# Tuning a minibinder against ribose-5-phosphate isomerase B

Ribose-5-phosphate isomerase B interconverts ribose 5-phosphate and ribulose 5-phosphate. The site in question spanned its N-terminal segment, a nearby acidic loop, and a proline-containing loop leading into a helix near the C-terminus.

Target sequence: MADSCPVRVYLGADHAGFELKNHLVEHLREQGHEVTDVGPAEYDPADDYPAFCVEAARRVVADEGSLGIVIGGSGNGEQIAANKVPGARAGLAWSVETAKLTREHNHAQLIGVGARMHTTEQAVEIVEAFLATEPSPDERHGRRVRQLLDYERTGTPPALP

The 90-residue binder faced this site with helices 3, 4 and 5, and started as: LPAFLRELVERAFGGGEAAARVLRELARDERLRRSLRRIAAEARRSGWSARQLRRRLFELFWRVYFRAESAEMRRFARFAIRELRRALRQ

Backbone model:
Amino acid sequence: MADSCPVRVYLGADHAGFELKNHLVEHLREQGHEVTDVGPAEYDPADDYPAFCVEAARRVVADEGSLGIVIGGSGNGEQIAANKVPGARAGLAWSVETAKLTREHNHAQLIGVGARMHTTEQAVEIVEAFLATEPSPDERHGRRVRQLLDYERTGTPPALP
Amino acid sequence: LPAFLRELVERAFGGGEAAARVLRELARDERLRRSLRRIAAEARRSGWSARQLRRRLFELFWRVYFRAESAEMRRFARFAIRELRRALRQ
Repeated sequence: MADSCPVRVYLGADHAGFELKNHLVEHLREQGHEVTDVGPAEYDPADDYPAFCVEAARRVVADEGSLGIVIGGSGNGEQIAANKVPGARAGLAWSVETAKLTREHNHAQLIGVGARMHTTEQAVEIVEAFLATEPSPDERHGRRVRQLLDYERTGTPPALP
Repeated sequence: LPAFLRELVERAFGGGEAAARVLRELARDERLRRSLRRIAAEARRSGWSARQLRRRLFELFWRVYFRAESAEMRRFARFAIRELRRALRQ
């Protein structure tokens, strides 16, 4: 694709994701993306994942058009934490296919990635696939996202069939 | 409102009352206005191609769809999304 678009990207991690985060920050900047490292700035083997992951999601929601990557051992807790931020949709991505699907079908603005689940090369491929994938134009997926947003805003759950 | 939005509304609805309602909702959308200004500034600063600009607009109209208050606005946003996706494939 000759006309790739730079993306504004926010990355947050805990200690398990520290090395992968730093690698991705450098790698994505070399590709021309505007990358913000939310932290941690220093390795701390005792740190807790929620603060960095919530802050990454808060910045993504506040910066319309940006995307985010939250990184831990498995990515599960990081994705859960990001999803506590109103307006955020974070998918768990453990393959190129799941990274594309959460972007296409769920309009995810963030993904969680497990640094202990992948080689660095595999994790880079997952992140690159997420950033390069546009949402589907199919109305079905947008309708379902609206149901989530409406529930979040009103507290009224979507109707059961 | 930027001229291209008026043109898209006209293509989607013509000049009727549905078009007028959509234009009013678009005019009230402060997030849209802010996002368009940011996109324009970034495009000038970074020298975006037409394709890069259209990609940003495609994603912008998904956000319009997500906050749309009326059925007409949802139809407009869907129309714009389809038009911009077609243009991006070229």

All structures and outcomes here were predicted by computation, with no experimental testing. Each variant was made from, and compared with, the best design at that point, called the parent.

## Helix 4 and its neighbours

With p.Arg31Ser + p.Trp62Glu + p.Phe66Arg, predicted binding was much weaker. In the parent, binder Trp62 lay against target His107, Pro137 and Gly142, and binder Phe66 against His107, Gly142, Val145 and Leu149, while binder Arg31 only grazed target Glu64. The variant could not be placed reliably. Putting charges on a largely nonpolar patch was a likely cause, though no mutation was tested alone.

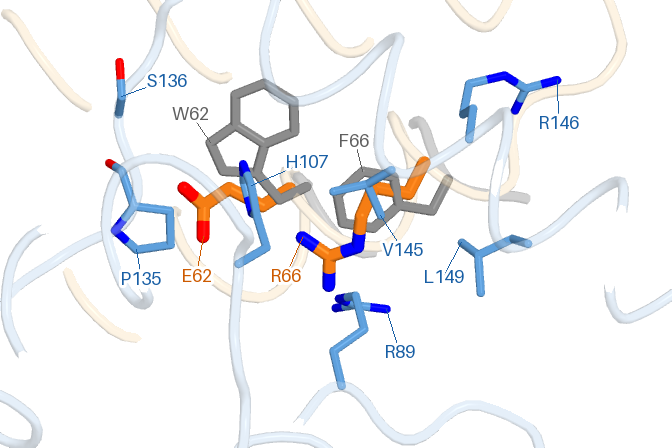
Binder p.Phe66Arg + p.Trp62Glu overlaid on the parent's pose, with old side chains gray, new ones orange, and target residues, including His107, Val145 and Leu149, blue. Each close-up shows one of several predicted models, with close polar atoms joined by dashes; the text counts only contacts that most of the models share.

The combination p.Glu42Arg + p.Arg67Leu + p.Arg74Ala was predicted to be strongly deleterious. Binder Glu42 had formed a salt bridge with target Arg8, binder Arg67 had brushed target Glu64 and Arg146, and binder Arg74 had rested on Arg146 despite their like charges. No dependable pose emerged, so repulsion between the new Arg42 and target Arg8 remained only a plausible explanation.

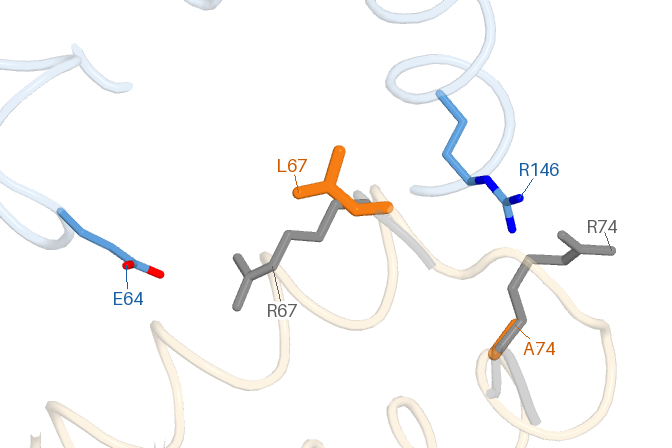
Binder p.Arg74Ala + p.Arg67Leu beside target Glu64 and Arg146.

## The target's N-terminus and charged residues

The p.Arg56Val variant was predicted to bind more weakly. Binder Arg56 had donated a hydrogen bond to the backbone of target Pro6, whereas valine found no lasting partner. Its short, branched side chain probably could not span the gap, and valine also tends to suit helices poorly.

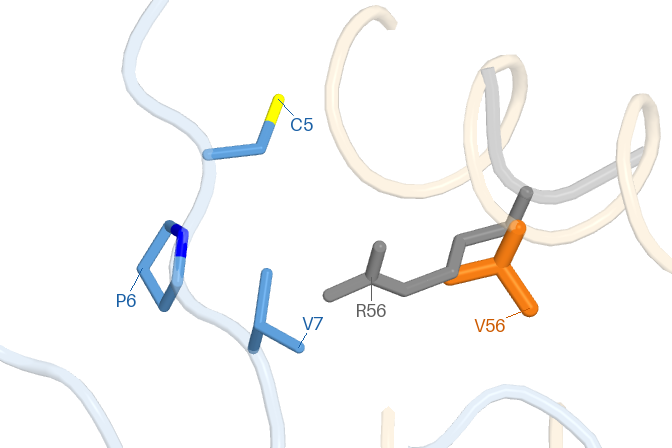
Binder p.Arg56Val with target Cys5, Pro6 and Val7.

The modelled interaction got weaker with p.Ser35Lys. Binder Ser35's hydrogen bond to target Glu64 became a salt bridge, but two neighbouring bridges disappeared: binder Arg38 to target Asp63, and binder Glu42 to target Arg8. Accommodating the longer lysine may have shifted helix 3, costing more than the new pair was worth.

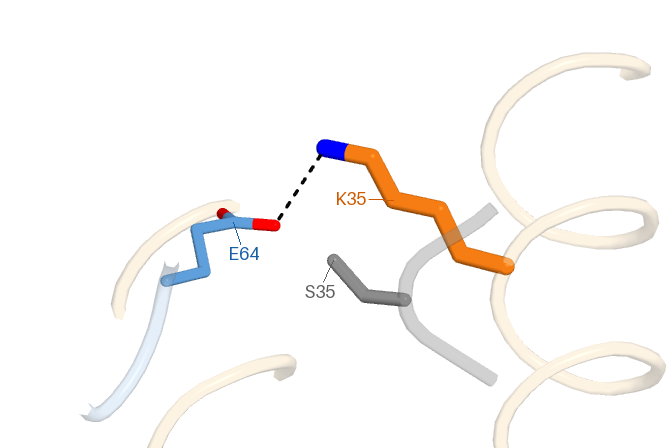
Binder p.Ser35Lys next to target Glu64.

For p.Ser49Arg + p.Glu59Val, predicted binding was weaker. Binder Ser49 had only skimmed target Asp3, and arginine made no persistent contact. Binder Val59 leaned on target Pro135 but could not replace Glu59's salt bridge to target Arg103, and the bridge from binder Arg55 to target Glu134 also went. Lost charge pairing seemed the likeliest cause.

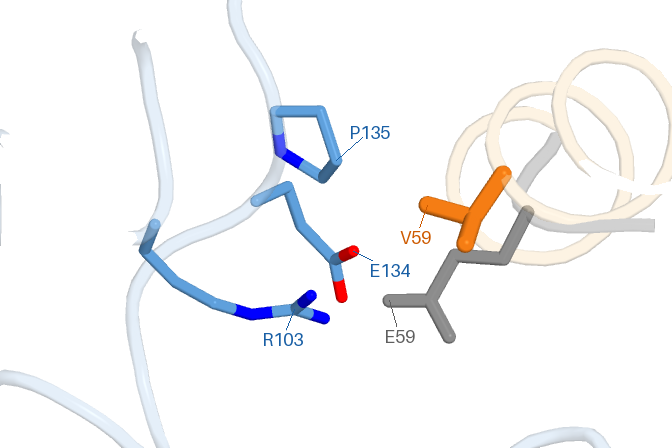
Binder p.Glu59Val among target Arg103, Glu134 and Pro135.

## Around the target's Glu134 and Glu64 loops

The mutation p.Arg85Lys was predicted to be beneficial, and this variant became the parent. Binder Arg85 had sat against target Pro137. Lysine kept that contact and added a salt bridge to target Glu134, while binder Arg55 gained a hydrogen bond to the backbone of target Leu131. Since the charge was unchanged, the benefit probably came from where lysine could place it.

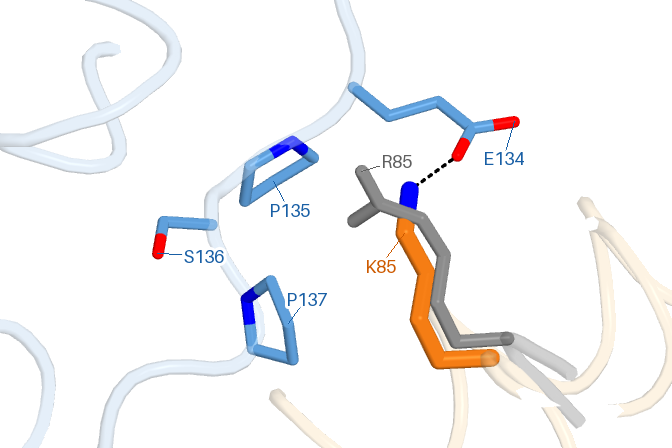
Binder p.Arg85Lys along the target loop from Glu134 to Pro137.

With p.Arg31Tyr, the modelled interaction got much weaker. In the new parent, binder Arg31 formed a salt bridge with target Glu64, which tyrosine reduced to a hydrogen bond. Binder Ser35, Arg38 and Glu42 also lost their polar links to target Glu64, Asp63 and Arg8, respectively. This suggested that the bulky ring disturbed the whole contact face of helix 3.

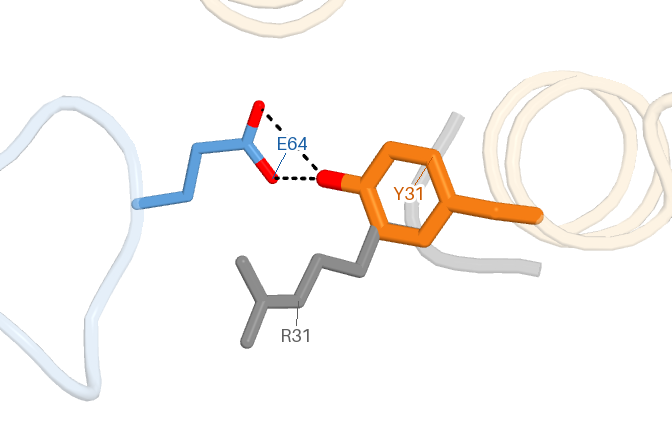
Binder p.Arg31Tyr beside target Glu64.

The p.Phe58Tyr + p.Glu59Tyr variant was predicted to bind far more weakly. Binder Phe58 had touched target Pro135 and Pro137, and Tyr58 hydrogen-bonded to the Pro135 backbone. Binder Tyr59 lay over target Glu134 and Pro135, giving up the salt bridge to Arg103. As with valine at this position, nonpolar contact appeared to be a poor substitute for the carboxylate.

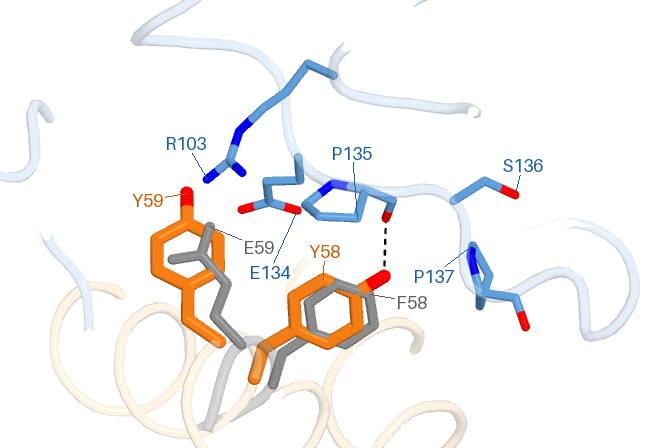
Binder p.Phe58Tyr + p.Glu59Tyr with target Arg103 and Glu134 to Pro137.

Predicted binding was stronger with p.Phe58Tyr + p.Phe66Leu, and both mutations were carried forward. Binder Tyr58 again bonded to the backbone of target Pro135 and rested on Glu134 and Pro135, while binder Trp62 gained a hydrogen bond to the backbone of target Ser136. Binder Leu66 gave up phenylalanine's contacts with target His107 and Leu149 but retained Gly142, Val145 and its own backbone hydrogen bond to Arg146.

Neither mutation could be credited alone. Still, Tyr58 was evidently compatible with the site, which pointed to Tyr59 as the problem in the preceding variant.

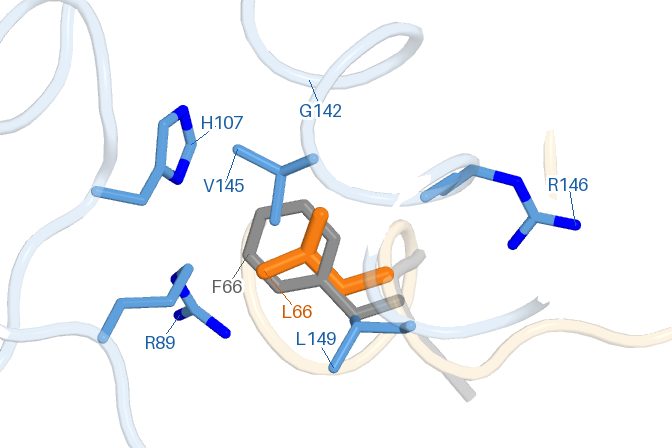
Binder p.Phe66Leu near target His107, Gly142, Val145, Arg146 and Leu149.

## Both ends of helix 4

The swap p.Arg55Lys was predicted to be roughly neutral and was not kept. Binder Arg55 had touched target Cys5 and Ala132, bonded to the backbones of Leu131 and Ala132, and paired with Glu134. Lysine offered just a hydrogen bond to the backbone of target Asp3. The contacts did not readily explain so little change, although moving a positive charge away from target Arg103 may have compensated.

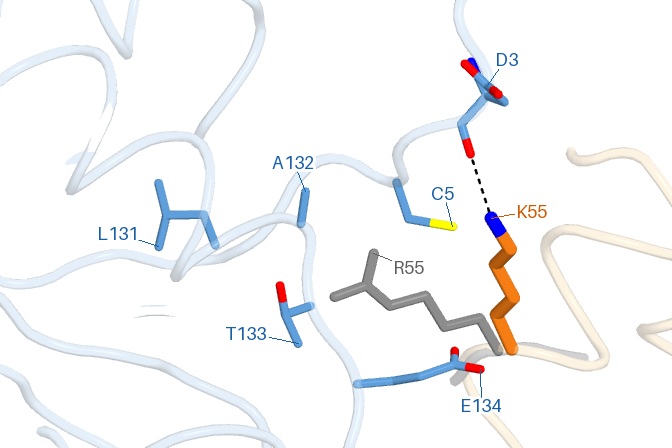
Binder p.Arg55Lys with target Asp3, Cys5 and Leu131 to Glu134.

The pair p.Leu66Ser + p.Arg78Ser made predicted binding much weaker. It removed binder Leu66's hydrophobic contact with target Gly142 and Val145, along with binder Arg78's salt bridge to target Glu139. Serine was presumably too small for either job, but the complex was too uncertain to show what happened.

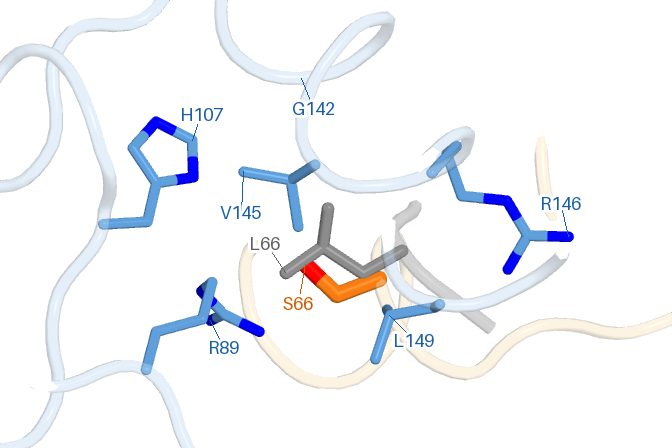
Binder p.Leu66Ser near target Gly142, Val145 and Arg146.

The p.Arg31Ala + p.Gln52Ile + p.Arg56Trp variant was predicted to bind more tightly and became the parent. Binder Gln52 had touched target Asp3 and Cys5 and bonded to the Ser4 backbone; isoleucine instead lay along Ser4, Cys5 and Pro6. Binder Trp56 lost arginine's bond to the backbone of target Pro6, kept Cys5 and reached Val7. Binder Ala31 gave up the salt bridge to target Glu64.

Covering the target's nonpolar Cys5 to Val7 stretch plausibly outweighed the lost polar bonds, with tryptophan supplying the reach that valine had lacked. The individual contributions were not separated, but the result hinted that Tyr31's trouble had involved bulk as well as lost charge.

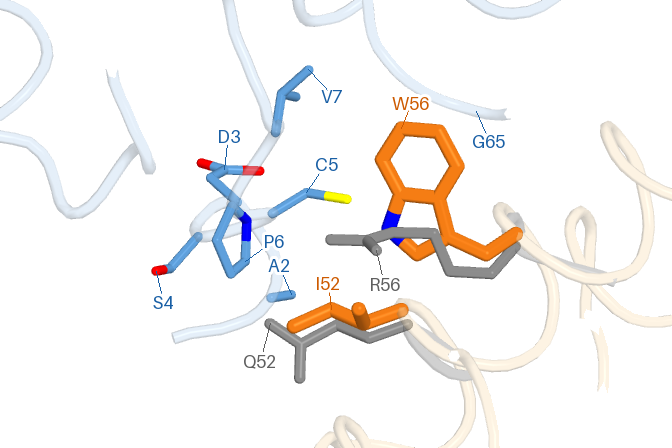
Binder p.Gln52Ile + p.Arg56Trp along target Ala2 to Val7, with Gly65 also drawn.

Together, p.Arg63Thr + p.Leu66Ser were predicted to be highly deleterious. Binder Thr63 still touched target Glu64 but lacked arginine's salt bridge. Binder Ser66 made only glancing contact with the target helix around Val145, losing leucine's packing and the backbone bond to Arg146. Both variants containing Ser66 thus fared badly, consistent with a need for hydrophobic bulk, though each also removed a salt-bridging arginine.

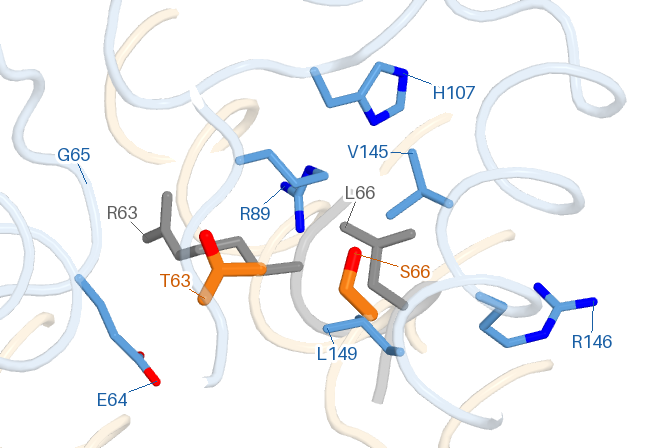
Binder p.Leu66Ser + p.Arg63Thr with target Glu64, Val145, Arg146 and Leu149.

The modelled interaction got far weaker with p.Arg38His + p.Tyr58His + p.Trp62His. Binder Arg38 had paired with target Asp63, while binder Tyr58 and Trp62 had covered the target's Glu134 to Pro137 loop and hydrogen-bonded to its backbone. Histidine, shorter and mostly uncharged at neutral pH, probably filled these roles poorly. There was no trustworthy pose to check this against.

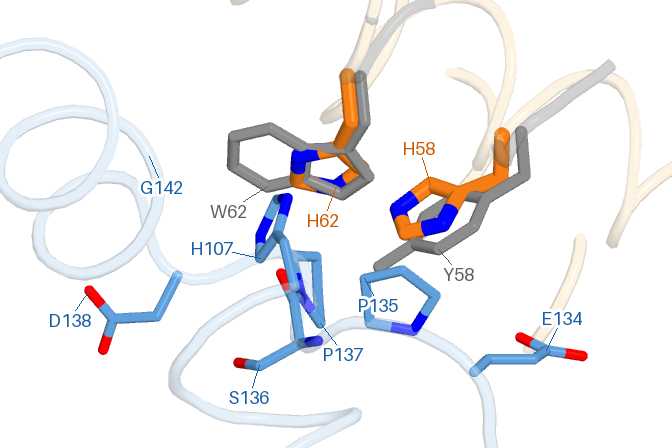
Binder p.Trp62His + p.Tyr58His with target His107, Glu134 to Asp138, and Gly142.

For p.Arg51Phe + p.Ile52Leu, predicted binding was much weaker. Binder Arg51 had no stable partner in this parent, and phenylalanine reached target Asp3. Binder Leu52 kept target Cys5 but lost Ser4 and Pro6, and farther away, binder Ser35 lost its bond to target Glu64. Isoleucine's shape may have fitted better, or an aromatic ring may have been a poor neighbour for aspartate; the contacts did not fully explain the size of the drop.

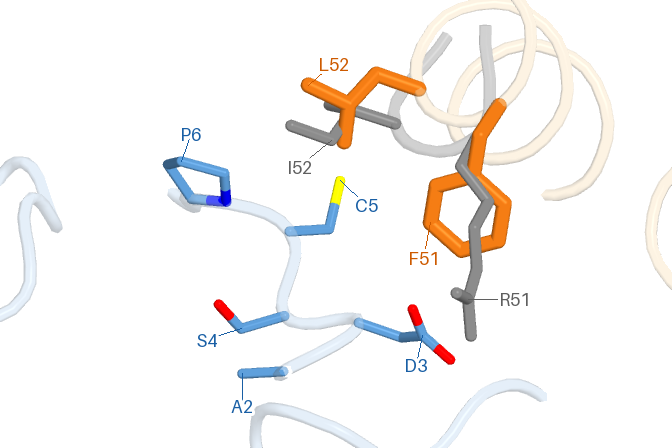
Binder p.Ile52Leu + p.Arg51Phe beside target Ala2 to Pro6.

## The interface as a whole

The best design carried p.Arg31Ala + p.Gln52Ile + p.Arg56Trp + p.Phe58Tyr + p.Phe66Leu + p.Arg85Lys. Its interface was modelled with confidence, and its predicted binding was much stronger than that of the start.

Its sequence was: LPAFLRELVERAFGGGEAAARVLRELARDEALRRSLRRIAAEARRSGWSARILRRWLYELFWRVYLRAESAEMRRFARFAIRELKRALRQ

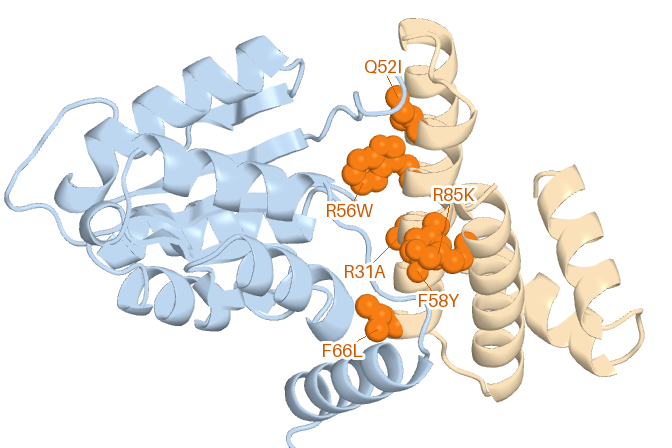
The whole final complex, with the target pale blue, the binder pale orange, and side chains that differ from the start as orange spheres.

The predictions favored hydrophobic side chains along binder helix 4: Ile52 and Trp56 on the target's N-terminal segment, large hydrogen-bonding aromatics at 58 and 62 on the Pro135 loop, and leucine or phenylalanine at 66 against Gly142 and Val145. Around these, they favored matched charges, with binder Arg38, Glu59, Arg63, Arg78 and Lys85 facing target Asp63, Arg103, Glu64, Glu139 and Glu134, respectively. Many of these preferences were inferred from combined mutations.

In the binder, the predictions argued against tyrosine at 31, lysine at 35, valine at 56, losing the acid at 59, and charged or smaller polar replacements at 62 and 66. They generally disfavored gaining a local contact at the expense of the surrounding salt bridges.